Client: The target is a winged helix-turn-helix transcriptional regulator from Bacillota.

Target sequence: MTDTVTDHFDERELQVLKLLADDPVYTSFVLAEKLSLIRKTIALRLKSLKEKGLIERIGSDRKGYWNIK

Starting antibody Fv: VH: QVQLVESGGGVVRPGRSLRLSCAASGFTFSNYDMNWVRQAPGKGLEWVAYIRSGDGVTYYRDSVKGRFTISRDDSKNTLYLQMNSLRTEDTAVYYCARLTIRIIKNRPVDGGSIVWGLGTTVTVSS VL: DIVMTQSPLSLSVTPGEPASISCRSSQSLQVIKWIIMLDWYLQKPGHSPQLLIYLASYRASGVPDRFSGSGSGTEYTLKISRVEAEDVGVYYCMQKLEKPYTFGQGTKLEIK

A model of the two together, with the target as the first chain:
Amino acid sequence: MTDTVTDHFDERELQVLKLLADDPVYTSFVLAEKLSLIRKTIALRLKSLKEKGLIERIGSDRKGYWNIK
Amino acid sequence: QVQLVESGGGVVRPGRSLRLSCAASGFTFSNYDMNWVRQAPGKGLEWVAYIRSGDGVTYYRDSVKGRFTISRDDSKNTLYLQMNSLRTEDTAVYYCARLTIRIIKNRPVDGGSIVWGLGTTVTVSS
Amino acid sequence: DIVMTQSPLSLSVTPGEPASISCRSSQSLQVIKWIIMLDWYLQKPGHSPQLLIYLASYRASGVPDRFSGSGSGTEYTLKISRVEAEDVGVYYCMQKLEKPYTFGQGTKLEIK
Repeated sequence: MTDTVTDHFDERELQVLKLLADDPVYTSFVLAEKLSLIRKTIALRLKSLKEKGLIERIGSDRKGYWNIK
Repeated sequence: QVQLVESGGGVVRPGRSLRLSCAASGFTFSNYDMNWVRQAPGKGLEWVAYIRSGDGVTYYRDSVKGRFTISRDDSKNTLYLQMNSLRTEDTAVYYCARLTIRIIKNRPVDGGSIVWGLGTTVTVSS
Repeated sequence: DIVMTQSPLSLSVTPGEPASISCRSSQSLQVIKWIIMLDWYLQKPGHSPQLLIYLASYRASGVPDRFSGSGSGTEYTLKISRVEAEDVGVYYCMQKLEKPYTFGQGTKLEIK
């Protein structure tokens, strides 16, 4: 049985997920402002949440929203 | 099979030090955050310390900050707790614990990733 | 810190009868609808804690279906539909939403 890093919840990722549950139209820019983080860090956390299958992007980066699975 | 085995407990006087070890087997230790949890005789469970995989960020309960140090050696699949300036209230069984929930990429998740060790007893008495 | 409050702290139950243990958190443990960072553990006498329920309502592998968890937000319940002698021990709820992780005080279950 193979362990993978994508199989775990990370508290920093859960912060992002909770914000998206409140408002799924938040962009990476808005998330970065709300969490006082740089956009690259937010992008990495969003990528990780997508890889875990917890969110998906619907539409474009500017006009879309996050579907929470 | 996944296993956590603690060692290094003993009887010591207040002010002394002990180092606990936790040998991990049956899983890729370097992928998992790890924790120490303790239980004083006749009392409830109390989380003590946490160390994150990868970057090694640590967190401690307030009552042990500055006295206890959690560390890990991923090449030896071993978690450590260095306990300095021990006090009588540190008397407890100390458990090594993997408290991460493993998820399957889509829901539902699988809780089989939670594992507790057998415990090692630390007694601090004068 | 998130404070976890269990009630009752002690239960004495006739075998075959139901039992119910509640746990309240000082703030919500809910991240999204199905991610609620709340575990239930049983510690049998002389043993390490064992996981019963994770994410508030999911039964761990090998746990009998007479155990169930429910709740959301700040209030959670563990139910045992028919208590058996092997269920004796201390039950703990634990939050792992944020550090420090915290446990309830424990609920000791005994057989009458």

Consultant: All structures and effects on binding here are a model's predictions, and none has been measured.

Client: With each chain numbered sequentially, what does light-chain I35P do?

Consultant: Predicted affinity falls sharply. I35 in CDR-L1 rests against target F9, and with proline the antibody cannot be placed reliably. Proline probably removes hydrophobic contact and may distort the loop. The starting design remains the baseline.

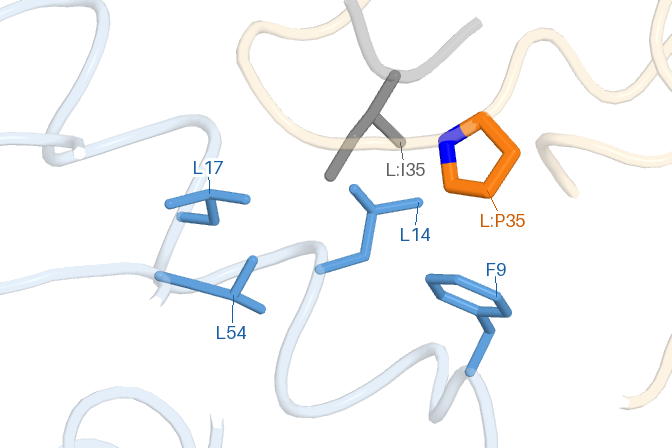
Light-chain I35P, with the old side chain in gray, the new one in orange, and target F9, L14, L17 and L54 in blue. In every panel, a dashed line is a polar contact in that particular model; only those that persist from model to model count as bonds in the text.

Client: What about light-chain K99D?

Consultant: It is computed to be strongly unfavorable. K99 in CDR-L3 forms a salt bridge with target E11, whereas the aspartate design has no dependable binding geometry. Reversing the charge likely turns attraction into repulsion.

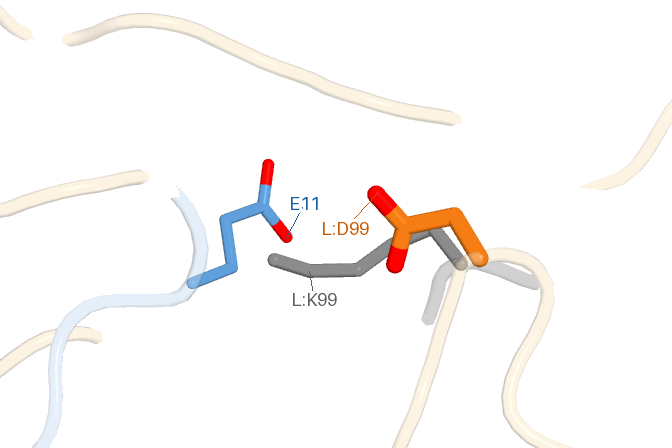
Light-chain K99D, overlaid on the baseline's pose, with target E11.

Client: And light-chain V31Y?

Consultant: That design is far inferior by the score. V31 in CDR-L1 sits against L14, L17 and K18 on a target helix. Tyrosine leaves the pose uncertain, perhaps because its ring is too large for the space valine fills.

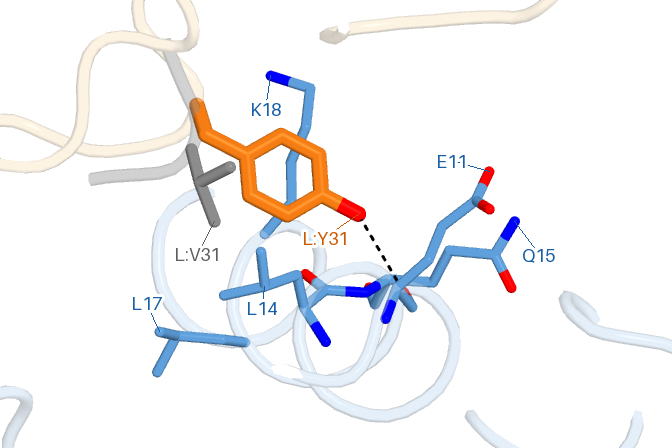
Light-chain V31Y with target E11, L14, Q15, L17 and K18.

Client: How does light-chain V31W compare with the baseline?

Consultant: Predicted affinity falls steeply. Valine's fit against the target helix gives way to an unreliable placement. Tryptophan offers plenty of hydrophobic surface, but there seems to be no room to bury it.

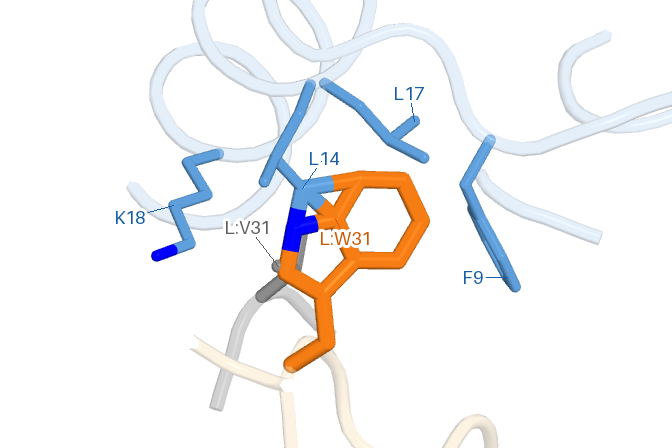
Light-chain V31W with target F9, L14, L17 and K18.

Client: What happens with light-chain I35Y?

Consultant: The change is computed to be highly unfavorable. Isoleucine touches target F9, but no convincing complex emerges with tyrosine. Aromatic rings can pack well together, yet a rigid ring with a polar tip may fit this spot poorly.

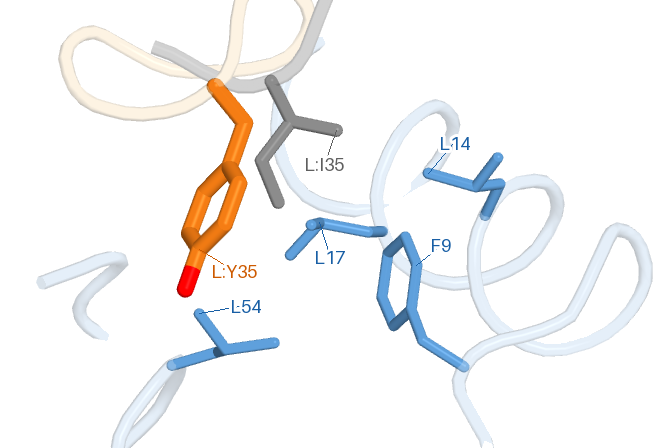
Light-chain I35Y with target F9, L14, L17 and L54.

Client: What does heavy-chain Y59A do?

Consultant: Predicted affinity holds about level, so the baseline stays. Y59 in CDR-H2 only grazes target E11, and alanine makes no lasting contact, suggesting the ring contributes little here. The salt bridge from heavy-chain R102 to target D7 also disappears, without evident cost.

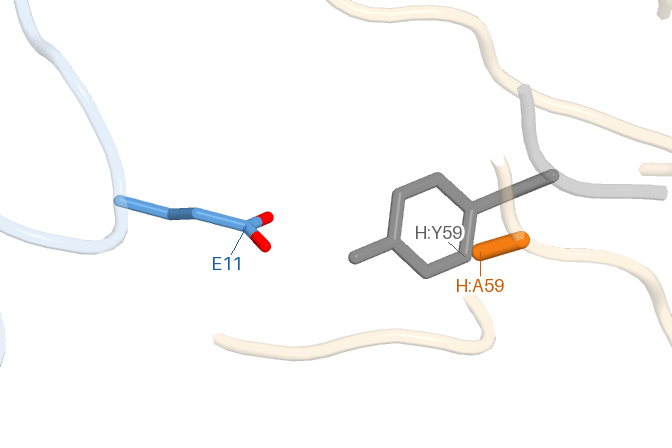
Heavy-chain Y59A with target E11.

Client: And heavy-chain Y32R?

Consultant: It is roughly equal by the score and is not kept. Y32 in CDR-H1 hydrogen-bonds to target D3 and lies against target D3 and H8. Arginine makes a salt bridge with that aspartate but leaves the histidine, while light-chain L55 gains contact with target F9. The gains and losses may cancel.

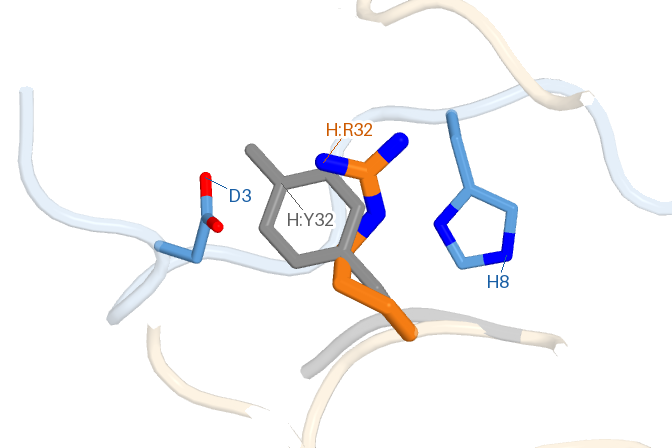
Heavy-chain Y32R with target D3 and H8.

Client: How does light-chain I35H fare?

Consultant: It is much inferior by the score. Where isoleucine meets target F9, histidine yields no trustworthy arrangement. A polar ring is probably a poor substitute for an aliphatic side chain on this hydrophobic surface.

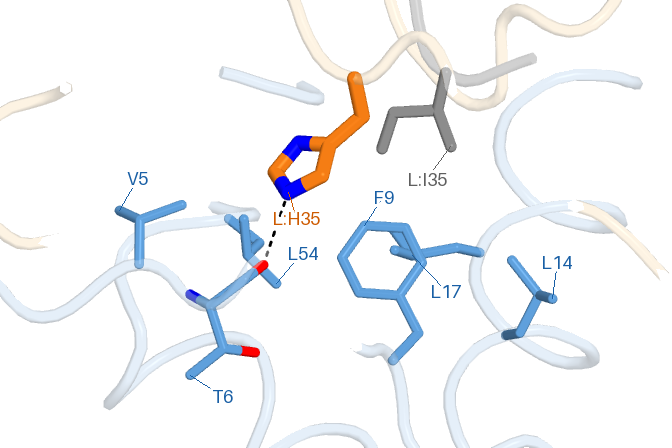
Light-chain I35H with target residues including F9, L14, L17 and L54.

Client: What about light-chain V31L?

Consultant: Predicted affinity falls a long way. Valine's contacts with target L14, L17 and K18 give way to an uncertain pose. Leucine adds just one carbon and branches farther out, so the site appears strict about size and shape.

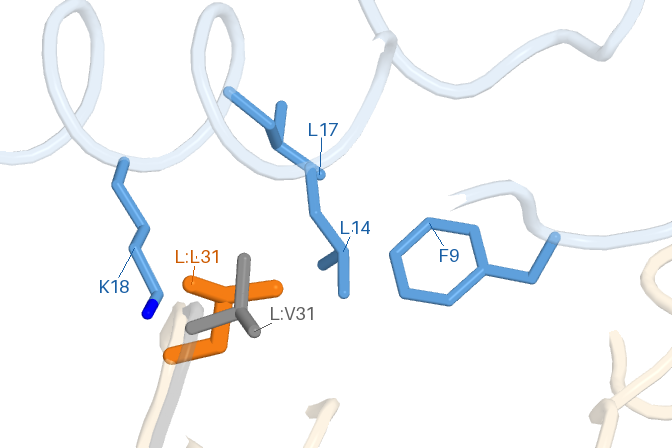
Light-chain V31L with target F9, L14, L17 and K18.

Client: And heavy-chain I103V?

Consultant: This change is computed to be about neutral, and isoleucine stays. Both residues touch target F9 from CDR-H3 and share a backbone hydrogen bond with target D7. Neither contact seems to need the extra carbon.

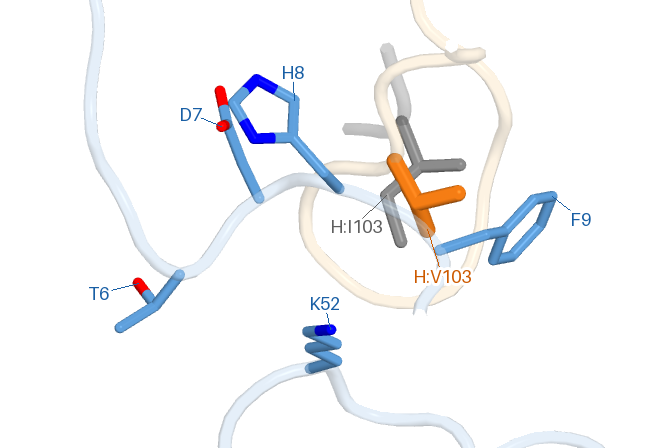
Heavy-chain I103V with target T6, D7, H8, F9 and K52.

Client: What does heavy-chain K105T do?

Consultant: Predicted affinity rises, and this design becomes the baseline. K105 in CDR-H3 brushes target K52 and G53, while threonine brushes only K52. Removing a positive charge near that lysine may help the loop settle.

Elsewhere, heavy-chain I101 gains a backbone hydrogen bond with target F9, and heavy-chain N31 and Y59 settle against target V5 and E11, respectively. Heavy-chain D55 loses its salt bridge to target R12, and light-chain W34 its hydrogen bond to the backbone of target K69. With so much shifting, the cause is uncertain.

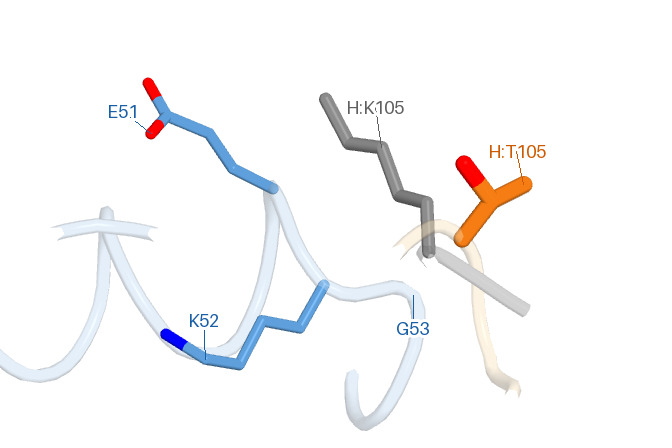
Heavy-chain K105T with target E51, K52 and G53.

Client: How about light-chain L97Y?

Consultant: It is superior by the score and joins the baseline. L97 in CDR-L3 leans on target K18. Tyrosine preserves that contact and adds a hydrogen bond from its own backbone to the lysine. That bond may explain the gain, along with a broader surface for the lysine's hydrocarbon stem.

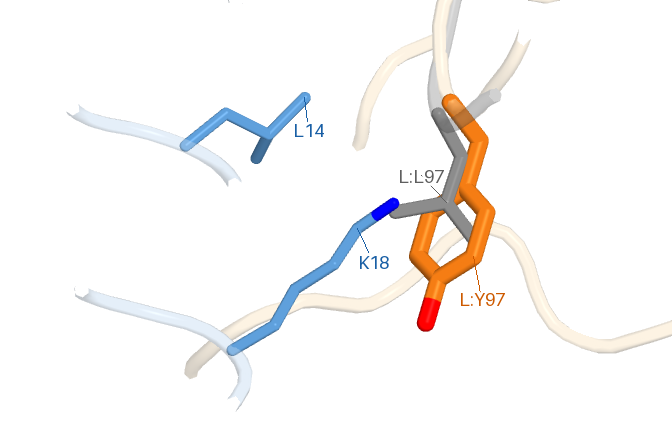
Light-chain L97Y with target L14 and K18.

Client: And heavy-chain T100H?

Consultant: It is computed to be unfavorable, so threonine stays. T100 in CDR-H3 contacts target H8. Histidine adds a hydrogen bond there and reaches target D10, while heavy-chain N106 bonds to the backbone of target G53. However, heavy-chain D33 loses its salt bridge with target R12, and light-chain M37 leaves target F9. The larger residue may gain local contacts at the expense of the wider fit.

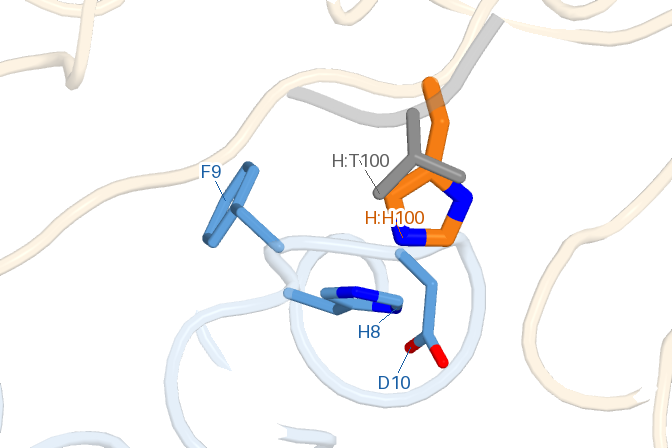
Heavy-chain T100H with target H8, F9 and D10.

Client: What happens with heavy-chain D33P?

Consultant: Predicted affinity falls sharply. D33 in CDR-H1 pairs with target R12, although it also lies near the like charge of target D10. Proline makes no persistent contact, and the backbone of heavy-chain S53 loses its hydrogen bond to target R12. Those losses, possibly with loop strain, seem to outweigh any relief from repulsion.

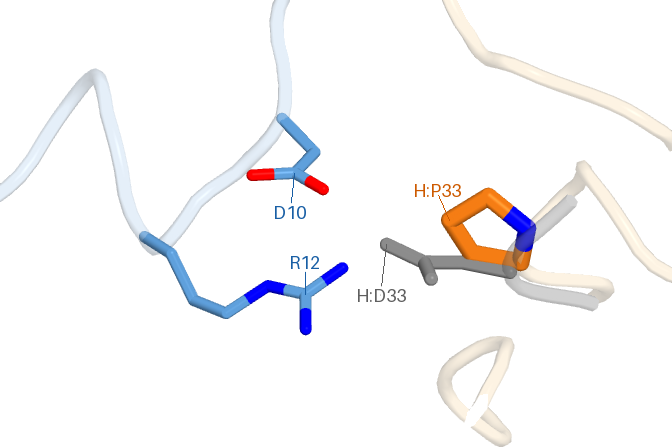
Heavy-chain D33P with target D10 and R12.

Client: What about heavy-chain I104H?

Consultant: It is comparable by the score and is not carried forward. I104 in CDR-H3 lies against target D7, and histidine keeps that contact while adding a hydrogen bond. The bond may only repay the cost of taking polar groups out of water.

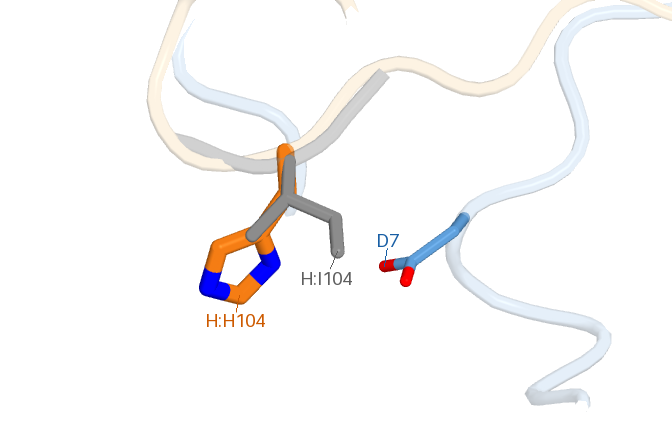
Heavy-chain I104H with target D7.

Client: How does heavy-chain T105N fare?

Consultant: The change is computed to be favorable and enters the baseline. Threonine only skims target E51 and K52, whereas asparagine forms a backbone-to-backbone hydrogen bond with target K52. Its side chain presumably helps indirectly, remaining uncharged while allowing a loop shape that aligns the two backbones.

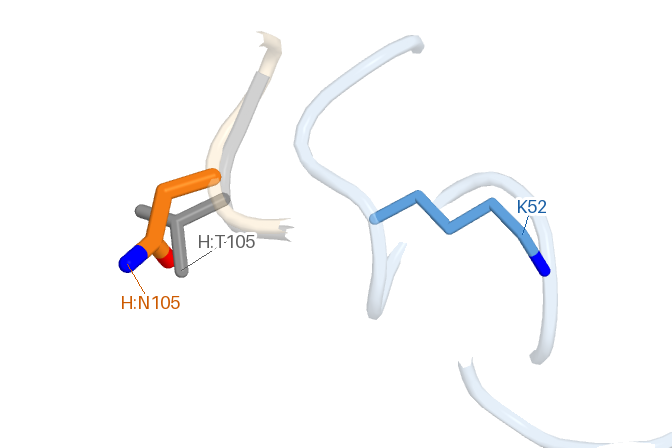
Heavy-chain T105N with target K52.

Client: And light-chain W34Q?

Consultant: That design is inferior by the score, so tryptophan stays. W34 in CDR-L1 covers target L54, and glutamine trades that contact for a hydrogen bond to the backbone of target K69. Hydrophobic packing appears to be worth more here.

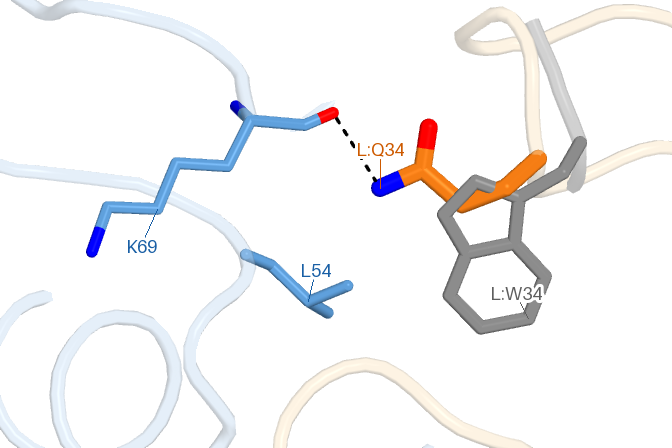
Light-chain W34Q with target L54 and K69.

Client: What does light-chain I35L do?

Consultant: Predicted affinity is about unchanged, and the baseline stands. Isoleucine now touches target F9 and L54, while leucine keeps only F9. Heavy-chain I101 gains packing against target F9 as light-chain M37 loses target F9 and L14. Given the proline, tyrosine and histidine results, this position seems to need a branched aliphatic side chain.

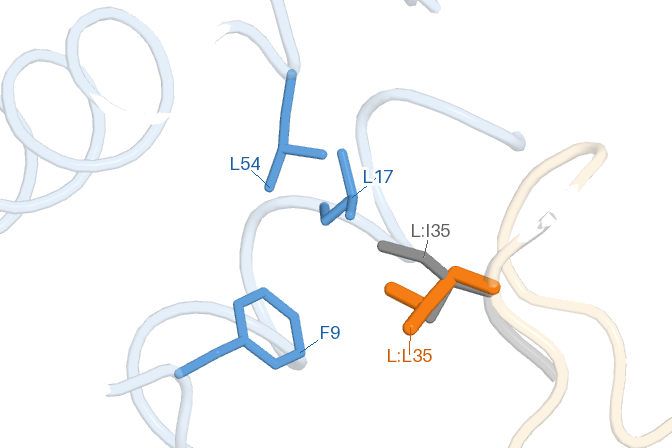
Light-chain I35L with target F9, L17 and L54.

Client: Which design is best overall?

Consultant: The one carrying heavy-chain K105N + light-chain L97Y, with the asparagine reached by way of threonine. It is far superior to the start by the score, though its modelled interface is only moderately confident.

Its sequence: VH: QVQLVESGGGVVRPGRSLRLSCAASGFTFSNYDMNWVRQAPGKGLEWVAYIRSGDGVTYYRDSVKGRFTISRDDSKNTLYLQMNSLRTEDTAVYYCARLTIRIINNRPVDGGSIVWGLGTTVTVSS VL: DIVMTQSPLSLSVTPGEPASISCRSSQSLQVIKWIIMLDWYLQKPGHSPQLLIYLASYRASGVPDRFSGSGSGTEYTLKISRVEAEDVGVYYCMQKYEKPYTFGQGTKLEIK

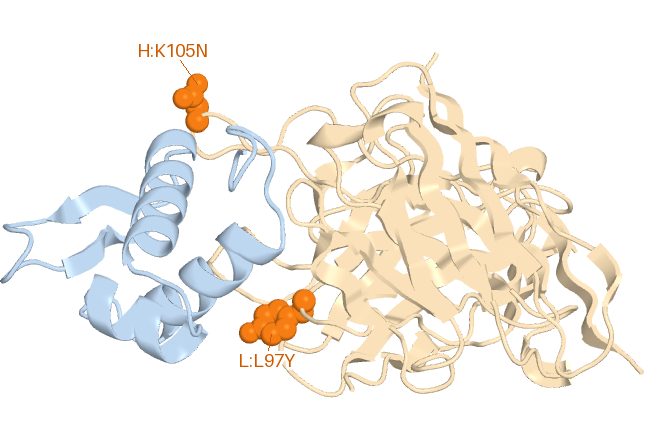
The whole final complex, with the target in pale blue, the binder in pale orange, and heavy-chain N105 and light-chain Y97 as orange spheres.

Client: What does this target want from a binder?

Consultant: The predictions favor a closely fitted hydrophobic CDR-L1 over target F9, L14, L17 and L54. On the light chain, that means valine at 31, tryptophan at 34 and isoleucine or leucine at 35. In CDR-L3, they favor tyrosine at 97 against target K18 and a positive charge at 99 facing target E11.

On the heavy chain, they favor a CDR-H3 whose backbone at 101, 103 and 105 pairs with target F9, D7 and K52, respectively, with threonine at 100 and asparagine at 105. Aspartate is preferred to proline at heavy-chain 33, although heavy-chain D55 supplies the salt bridge to target R12 in the best design. Heavy-chain 32, 59, 103 and 104 each tolerate the one substitution tried.

The predictions argue against extra bulk at light-chain 31, proline or aromatic rings at light-chain 35, and a negative charge facing target E11. They also discourage gaining a hydrogen bond at the expense of hydrophobic packing, as at light-chain 34 and heavy-chain 100.